Mutations in a minibinder against a Bacteroidia nucleotidyltransferase domain-containing protein

Target sequence: MTKRENILSLVKNRIKEIDPDSRILLFGSRARGESHPDSDWDFLILSNRTVDRDFQNRIYDTLFEAELETDEVLTGVVQNLTIWDDLKMTSFYQNVLQEGIEC

Starting minibinder, 76 residues: NEELYAFVKGKLAGPIKPGEIPSKRKLFNIKKQLYAEVKEKLPDKSDKEVFAIQSKVYRRGLEEVLAEKAAEAAAQ

This is the structural model for those sequences.
Amino acid sequence: MTKRENILSLVKNRIKEIDPDSRILLFGSRARGESHPDSDWDFLILSNRTVDRDFQNRIYDTLFEAELETDEVLTGVVQNLTIWDDLKMTSFYQNVLQEGIEC
Amino acid sequence: NEELYAFVKGKLAGPIKPGEIPSKRKLFNIKKQLYAEVKEKLPDKSDKEVFAIQSKVYRRGLEEVLAEKAAEAAAQ
């Protein structure tokens, strides 16, 4: 498997351990094909759960574990699915719609 | 533990300049080094316990350091 495939699979599996119904999308330069070797890996995590501080911190801690394993910078934006649908007019939403890659 | 927190906060404050928005790569490198140093201070704790402790004090310390560095820049 390529490094990209390994990273995406690792992140997907670790997030699904916390929230099996989540959707995980890669966005940013890694999704656009405009990355360099030191570029971050930017993930949007969409959940049906209430996104409280405890849930967010579990996601962030899981990503840090993956960062230690891969020596890559892995960043997460955690959002409730219903709230995410309400953000469709924002530039961030439109960028993810255009460039996002579901893992 | 306030002694561990003060250690972590000091390690975060040194590399961050007033008003800086540090890159995610810089923060990852600092956090990785902090994890190693906190592990050395807690030799009787498992890796999982060290990780949980470090993550908690890191999050609090970073938030406070960034706020302090921003205030320093605004006063200039």

The site on the target, a nucleotidyltransferase domain-containing protein from Bacteroidia, was a hydrophobic patch in acidic surroundings. A target helix presented Phe64 and Leu68 alongside Asn57, Tyr60, Asp61, Glu65 and Glu67. Target loops supplied Asp38, Asp40, Asp71, Glu72 and Val73, and strands added Asp42 and Thr75.

From the binder's second helix, Phe28 lay against target Phe64, Glu67, Asp71 and Val73. Binder Lys31 touched target Phe64, while binder Lys32 and Tyr35 covered target Leu68, with Lys32 also forming a salt bridge to target Asp71. Binder Lys24 and Arg25 reached the loops and strands. On the binder's third helix, Phe51 rested on target Asp61, Phe64, Glu65 and Leu68, and Arg59 touched target Asn57 and paired with target Asp61.

All structures and binding effects described here were predicted by a model, and none is an experimental result. Each candidate was compared with its parent sequence, the best design up to that point.

The first candidate combined Arg25 to Lys with Tyr35 to Lys and was computed to be neutral. Position 25 traded a hydrogen bond to the backbone of target Asp38, and contact with target Val73, for a salt bridge to that aspartate. Binder Lys35 stayed against target Leu68, hydrogen-bonded to its backbone and paired with target Asp71. Gains and losses apparently balanced, and neither mutation was kept.

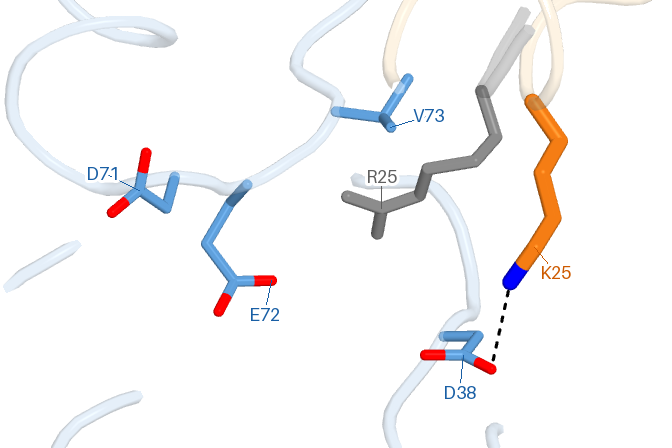
Binder Arg25 to Lys, with the old side chain gray, the new one orange, and target Asp38, Asp71, Glu72 and Val73 blue. These views use one predicted model apiece and draw its polar contacts as dashes; some don't hold up in repeat predictions, and the text doesn't count them.

Gln54 to Arg, on the third helix, was computed to be unfavorable. The glutamine had only grazed target Phe64, and the mutant could not be placed reliably on the target, so the contacts left the loss unexplained.

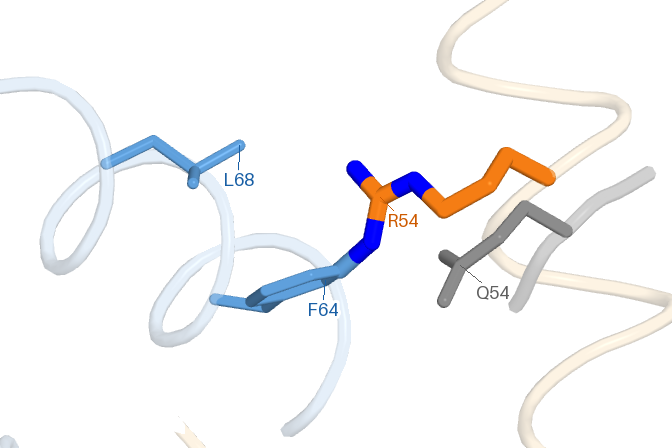
Binder Gln54 to Arg, near target Phe64 and Leu68.

Phe28 to Arg also gave an unfavorable prediction. No dependable bound structure emerged, but the mutation removed a ring that had spanned target Phe64 and Val73, and a flexible, charged side chain probably covered those nonpolar groups less well.

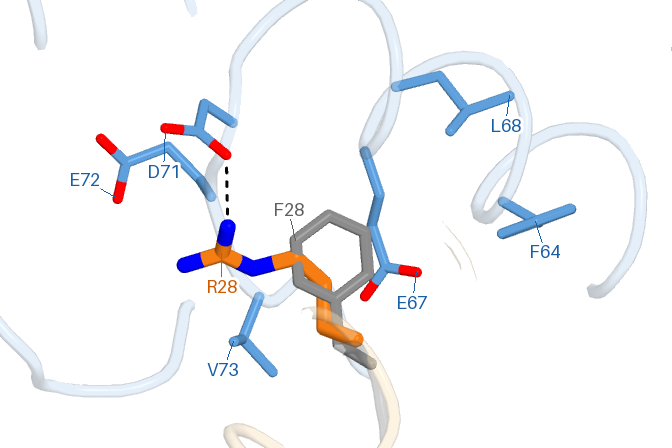
Binder Phe28 to Arg, among target Phe64, Glu67, Asp71 and Val73.

Together, Lys32 to Val and Phe51 to Lys were computed to be unfavorable. Valine could not retain the salt bridge to target Asp71, and lysine replaced the ring lying on target Phe64 and Leu68. The binding geometry was uncertain, and either mutation could have been responsible.

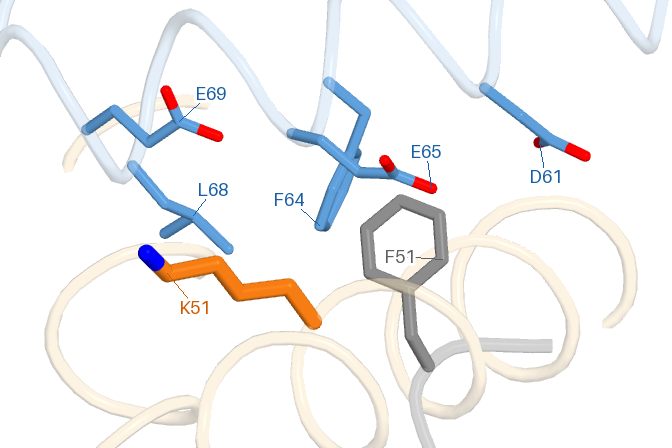
Binder Phe51 to Lys, facing target Asp61, Phe64, Glu65, Leu68 and Glu69.

For Phe51 to Asp alone, the computed effect was strongly unfavorable. The complex could not be modelled with confidence, but the parent structure suggested a cause: the mutation withdrew hydrophobic contact from target Phe64 and Leu68 and put a negative charge near target Asp61 and Glu65. The starting design remained the parent sequence.

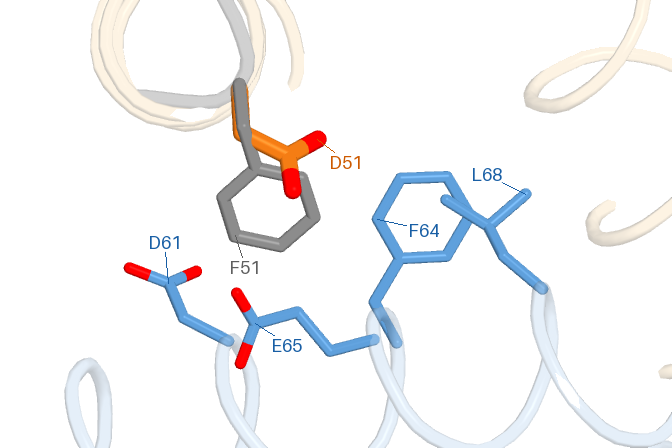
Binder Phe51 to Asp, laid onto the earlier design's pose, with target Asp61, Phe64, Glu65 and Leu68.

Lys31 to Arg, on the second helix, was computed to be strongly favorable. The lysine had simply leaned on target Phe64, whereas arginine kept that contact and added a salt bridge to target Asp61, plausibly through its longer reach and broad charged tip. Binder Tyr35 also met target Phe64, and binder Arg59 gained a hydrogen bond to target Asn57. In exchange, binder Lys24 let go of target Asp40 and Asp42, and binder Phe51 left target Leu68. This candidate became the parent sequence.

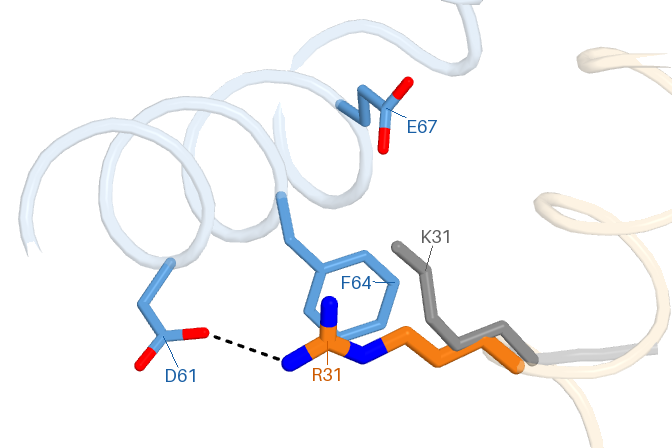
Binder Lys31 to Arg, beside target Asp61, Phe64 and Glu67.

The prediction for Phe28 to Lys was strongly unfavorable. Lysine touched target Glu67, Glu72 and Val73 and formed a salt bridge to target Asp71, but both it and binder Tyr35 lost contact with target Phe64. The new charge pair seemingly could not make up for uncovering that aromatic ring.

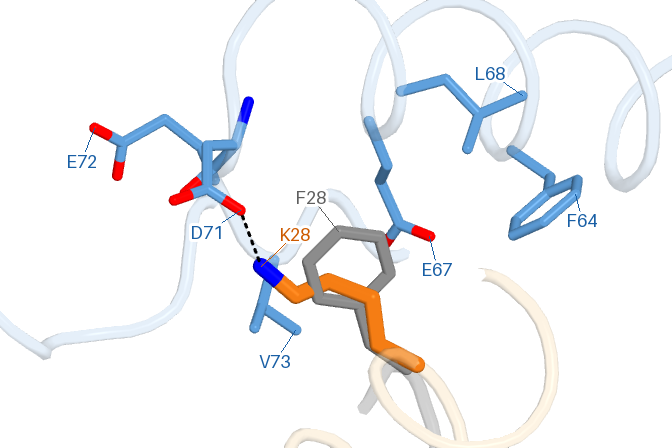
Binder Phe28 to Lys, with target Phe64, Glu67, Asp71, Glu72 and Val73.

Phe28 to Asn was likewise computed to be strongly unfavorable, and it yielded no trustworthy placement. Since a small neutral amide had failed along with arginine and lysine, the likely common cause was loss of the large nonpolar ring.

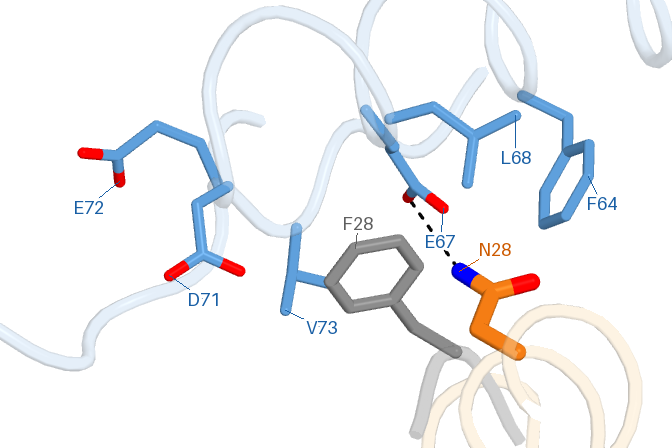
Binder Phe28 to Asn, near target Phe64, Glu67, Asp71 and Val73.

A candidate carrying Asn1 to Gln and Lys32 to Arg was computed to be unfavorable. Position 1 had no lasting contact with the target in either form, and binder Arg32 reproduced the lysine's contacts with target Leu68 and Asp71. Binder Tyr35 slipped off target Phe64, which may have mattered, although the two mutations were not separated.

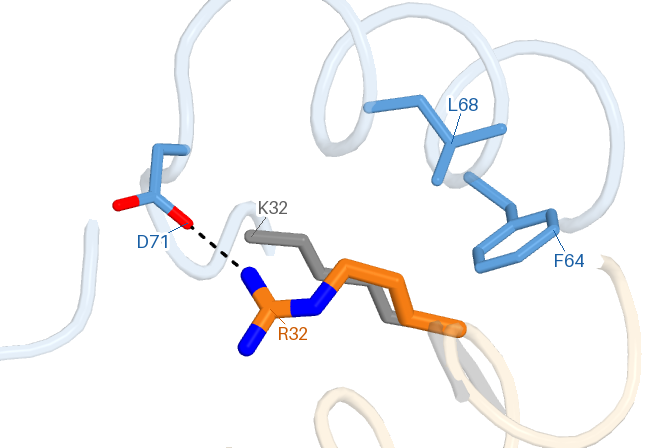
Binder Lys32 to Arg, beside target Phe64, Leu68 and Asp71.

Phe51 to Ile with Lys56 to Ala, both on the third helix, was computed to be favorable. Isoleucine kept the contacts with target Asp61, Phe64 and Glu65 and recovered target Leu68, while position 56 stayed out of the interface. Binder Lys48 gained a salt bridge to target Glu65, binder Arg25 moved its hydrogen bond from the backbone of target Asp38 to that of target Asp71, and binder Arg31 lost its bridge to target Asp61. A branched hydrophobic side chain may have fitted the patch better, but neither mutation was tested alone. Both were carried into the new parent sequence.

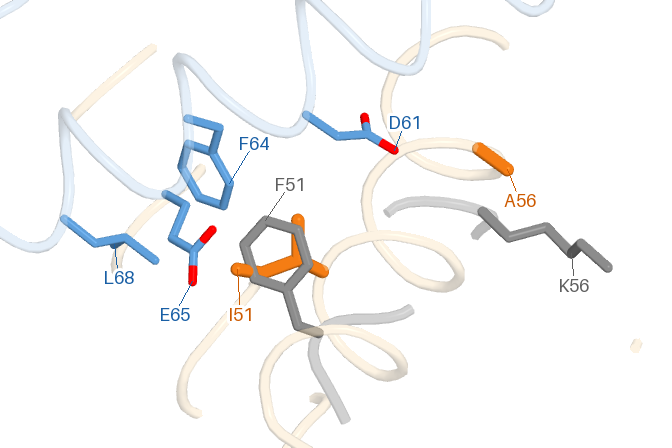
Binder Phe51 to Ile and Lys56 to Ala, with target Asp61, Phe64, Glu65 and Leu68.

Reverting Arg31 to Lys made essentially no computed difference. Both side chains lay against target Phe64 without pairing with target Asp61. Arginine's earlier advantage may therefore have depended on a salt bridge that this parent sequence no longer made. Binder Ser55 lost a hydrogen bond to target Asp61 at no evident cost, and Arg31 was retained.

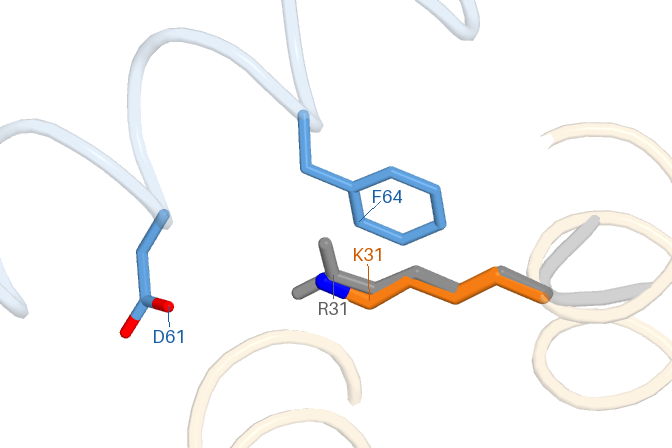
Binder Arg31 to Lys, next to target Asp61 and Phe64.

Ile21 to Asn was computed to be neutral and was not kept. Neither side chain at this binder loop position engaged the target consistently.

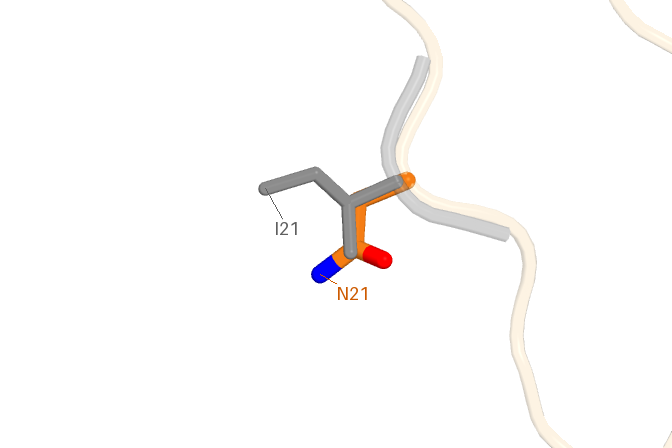
Binder Ile21 to Asn, with no target residue close enough to be drawn.

Pairing Tyr35 to Leu with Ile51 to Thr was computed to be unfavorable. Leucine preserved the tyrosine's contacts with target Phe64 and Leu68, but threonine reached only target Phe64. The links from binder Lys48 to target Glu65 and from binder Ser55 to target Asp61 also disappeared. This pointed toward the smaller, more polar threonine as the cause, without clearing the leucine.

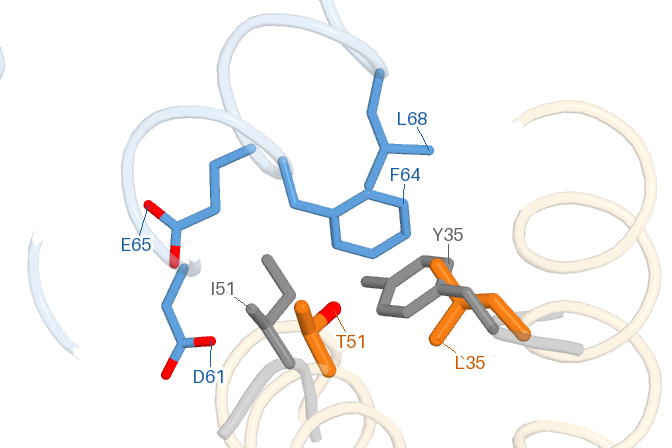
Binder Ile51 to Thr and Tyr35 to Leu, with target Asp61, Phe64, Glu65 and Leu68.

Lys17 to Glu left the prediction about the same and was set aside. The charge reversal fell in a binder loop outside the interface, which probably explained why the acidic site tolerated it.

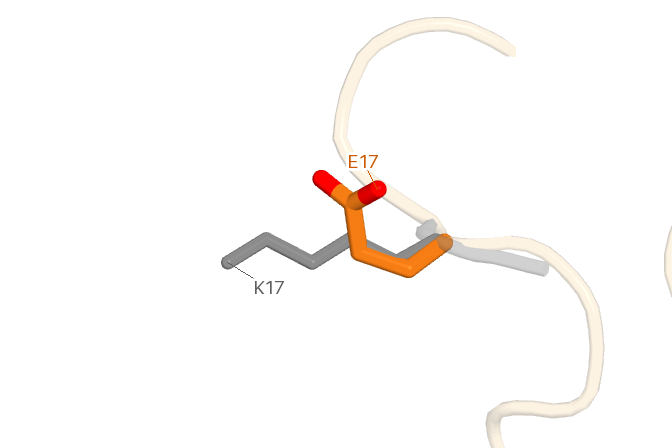
Binder Lys17 to Glu, with no target residue near enough to show.

Ala6 to Leu, on the first helix, was also computed to be neutral. Like alanine, the larger side chain made no persistent contact with the target, and the parent sequence stood.

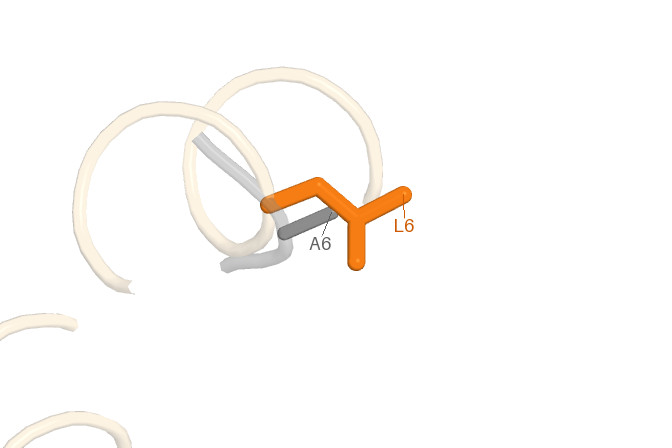
Binder Ala6 to Leu, with no target residue within drawing range.

Ile51 to Asp was computed to be strongly unfavorable. The isoleucine's packing along the target helix gave way to a carboxylate close to target Glu65, which also lost its salt bridge with binder Lys48. Binder Arg31 paired with target Asp61 again without rescuing the candidate. Charge repulsion and lost hydrophobic contact were the likely causes, as when aspartate replaced phenylalanine here.

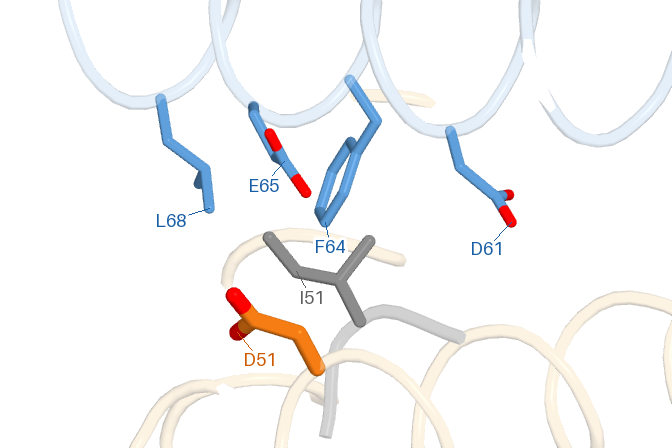
Binder Ile51 to Asp, facing target Asp61, Phe64, Glu65 and Leu68.

With Arg59 to Tyr, the computed effect was unfavorable. Tyrosine lay against target Asn57 and Tyr60 and hydrogen-bonded to target Asp61, but gave up the arginine's salt bridge to that aspartate and its hydrogen bond to the asparagine. Binder Arg31 regained its bridge to target Asp61, and target Leu68 passed from binder Ile51 to binder Phe28. A positive charge at position 59 appeared to be worth more than extra ring contact.

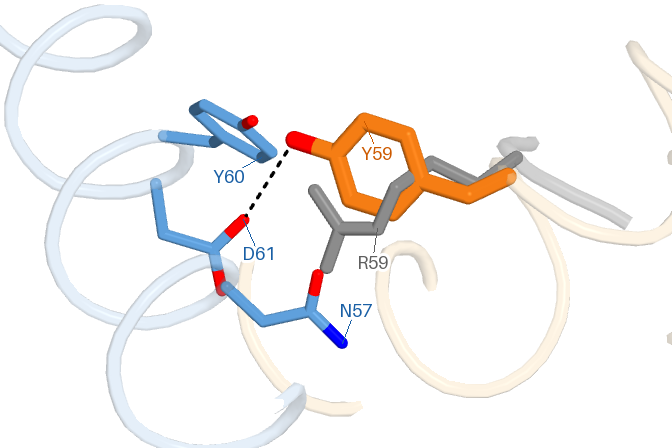
Binder Arg59 to Tyr, beside target Asn57, Tyr60 and Asp61.

Gly14 to Glu with Gln54 to Leu was computed to be neutral. Position 14, on the first helix, remained clear of the target, and leucine lost the glutamine's faint contact with target Phe64. Binder Phe28 took over target Leu68 from binder Ile51, and binder Arg59 reached target Tyr60. Neither mutation was adopted.

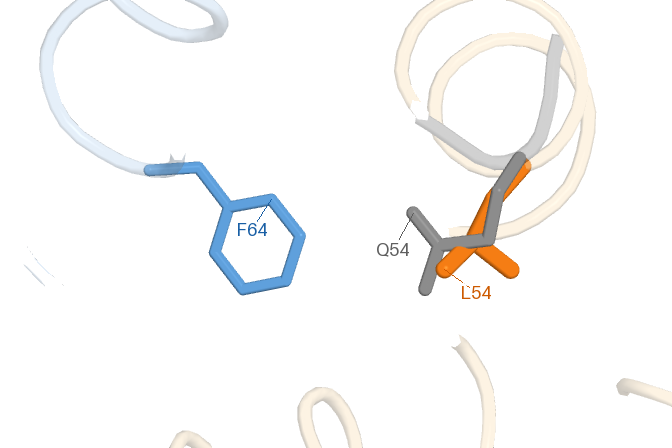
Binder Gln54 to Leu, with target Phe64.

The best design overall carried Lys31 to Arg, Phe51 to Ile and Lys56 to Ala, and its predicted binding was far more favorable than that of the start, with a confidently modelled interface.

Final sequence: NEELYAFVKGKLAGPIKPGEIPSKRKLFNIRKQLYAEVKEKLPDKSDKEVIAIQSAVYRRGLEEVLAEKAAEAAAQ

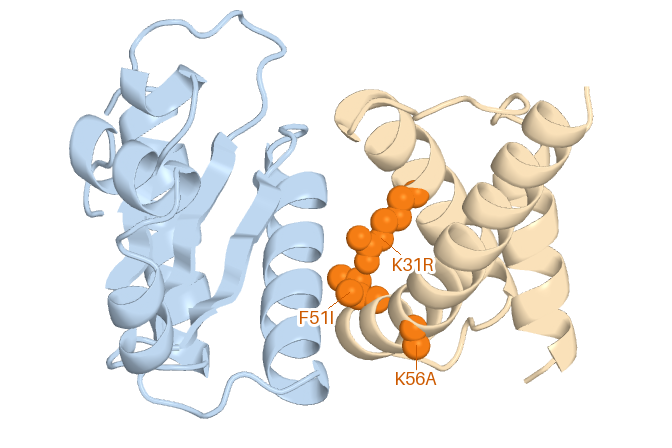
The whole final complex, with the target pale blue, the binder pale orange and the side chains that differ from the start as orange spheres.

The predictions favored a binder that covered target Phe64, Leu68 and Val73 with nonpolar side chains from its second and third helices. Binder position 28 did best with phenylalanine, and position 51 with a substantial hydrophobic residue, either phenylalanine or, in the best design, isoleucine alongside Ala56. Binder Tyr35 extended this cover, although it was never changed alone.

Around that core, the predictions favored positive side chains facing the target's acids: binder Arg59 at target Asp61 and, on less direct evidence, binder Lys32 at target Asp71 and binder Lys48 at target Glu65. Arginine at binder position 31 helped greatly in one background and only matched lysine in another. The changes to avoid were polar or charged residues at binder positions 28 and 51, especially aspartate near target Glu65, along with arginine at 54 and tyrosine at 59. Mutations at binder positions 6, 17 and 21, outside the interface, offered no predicted gain.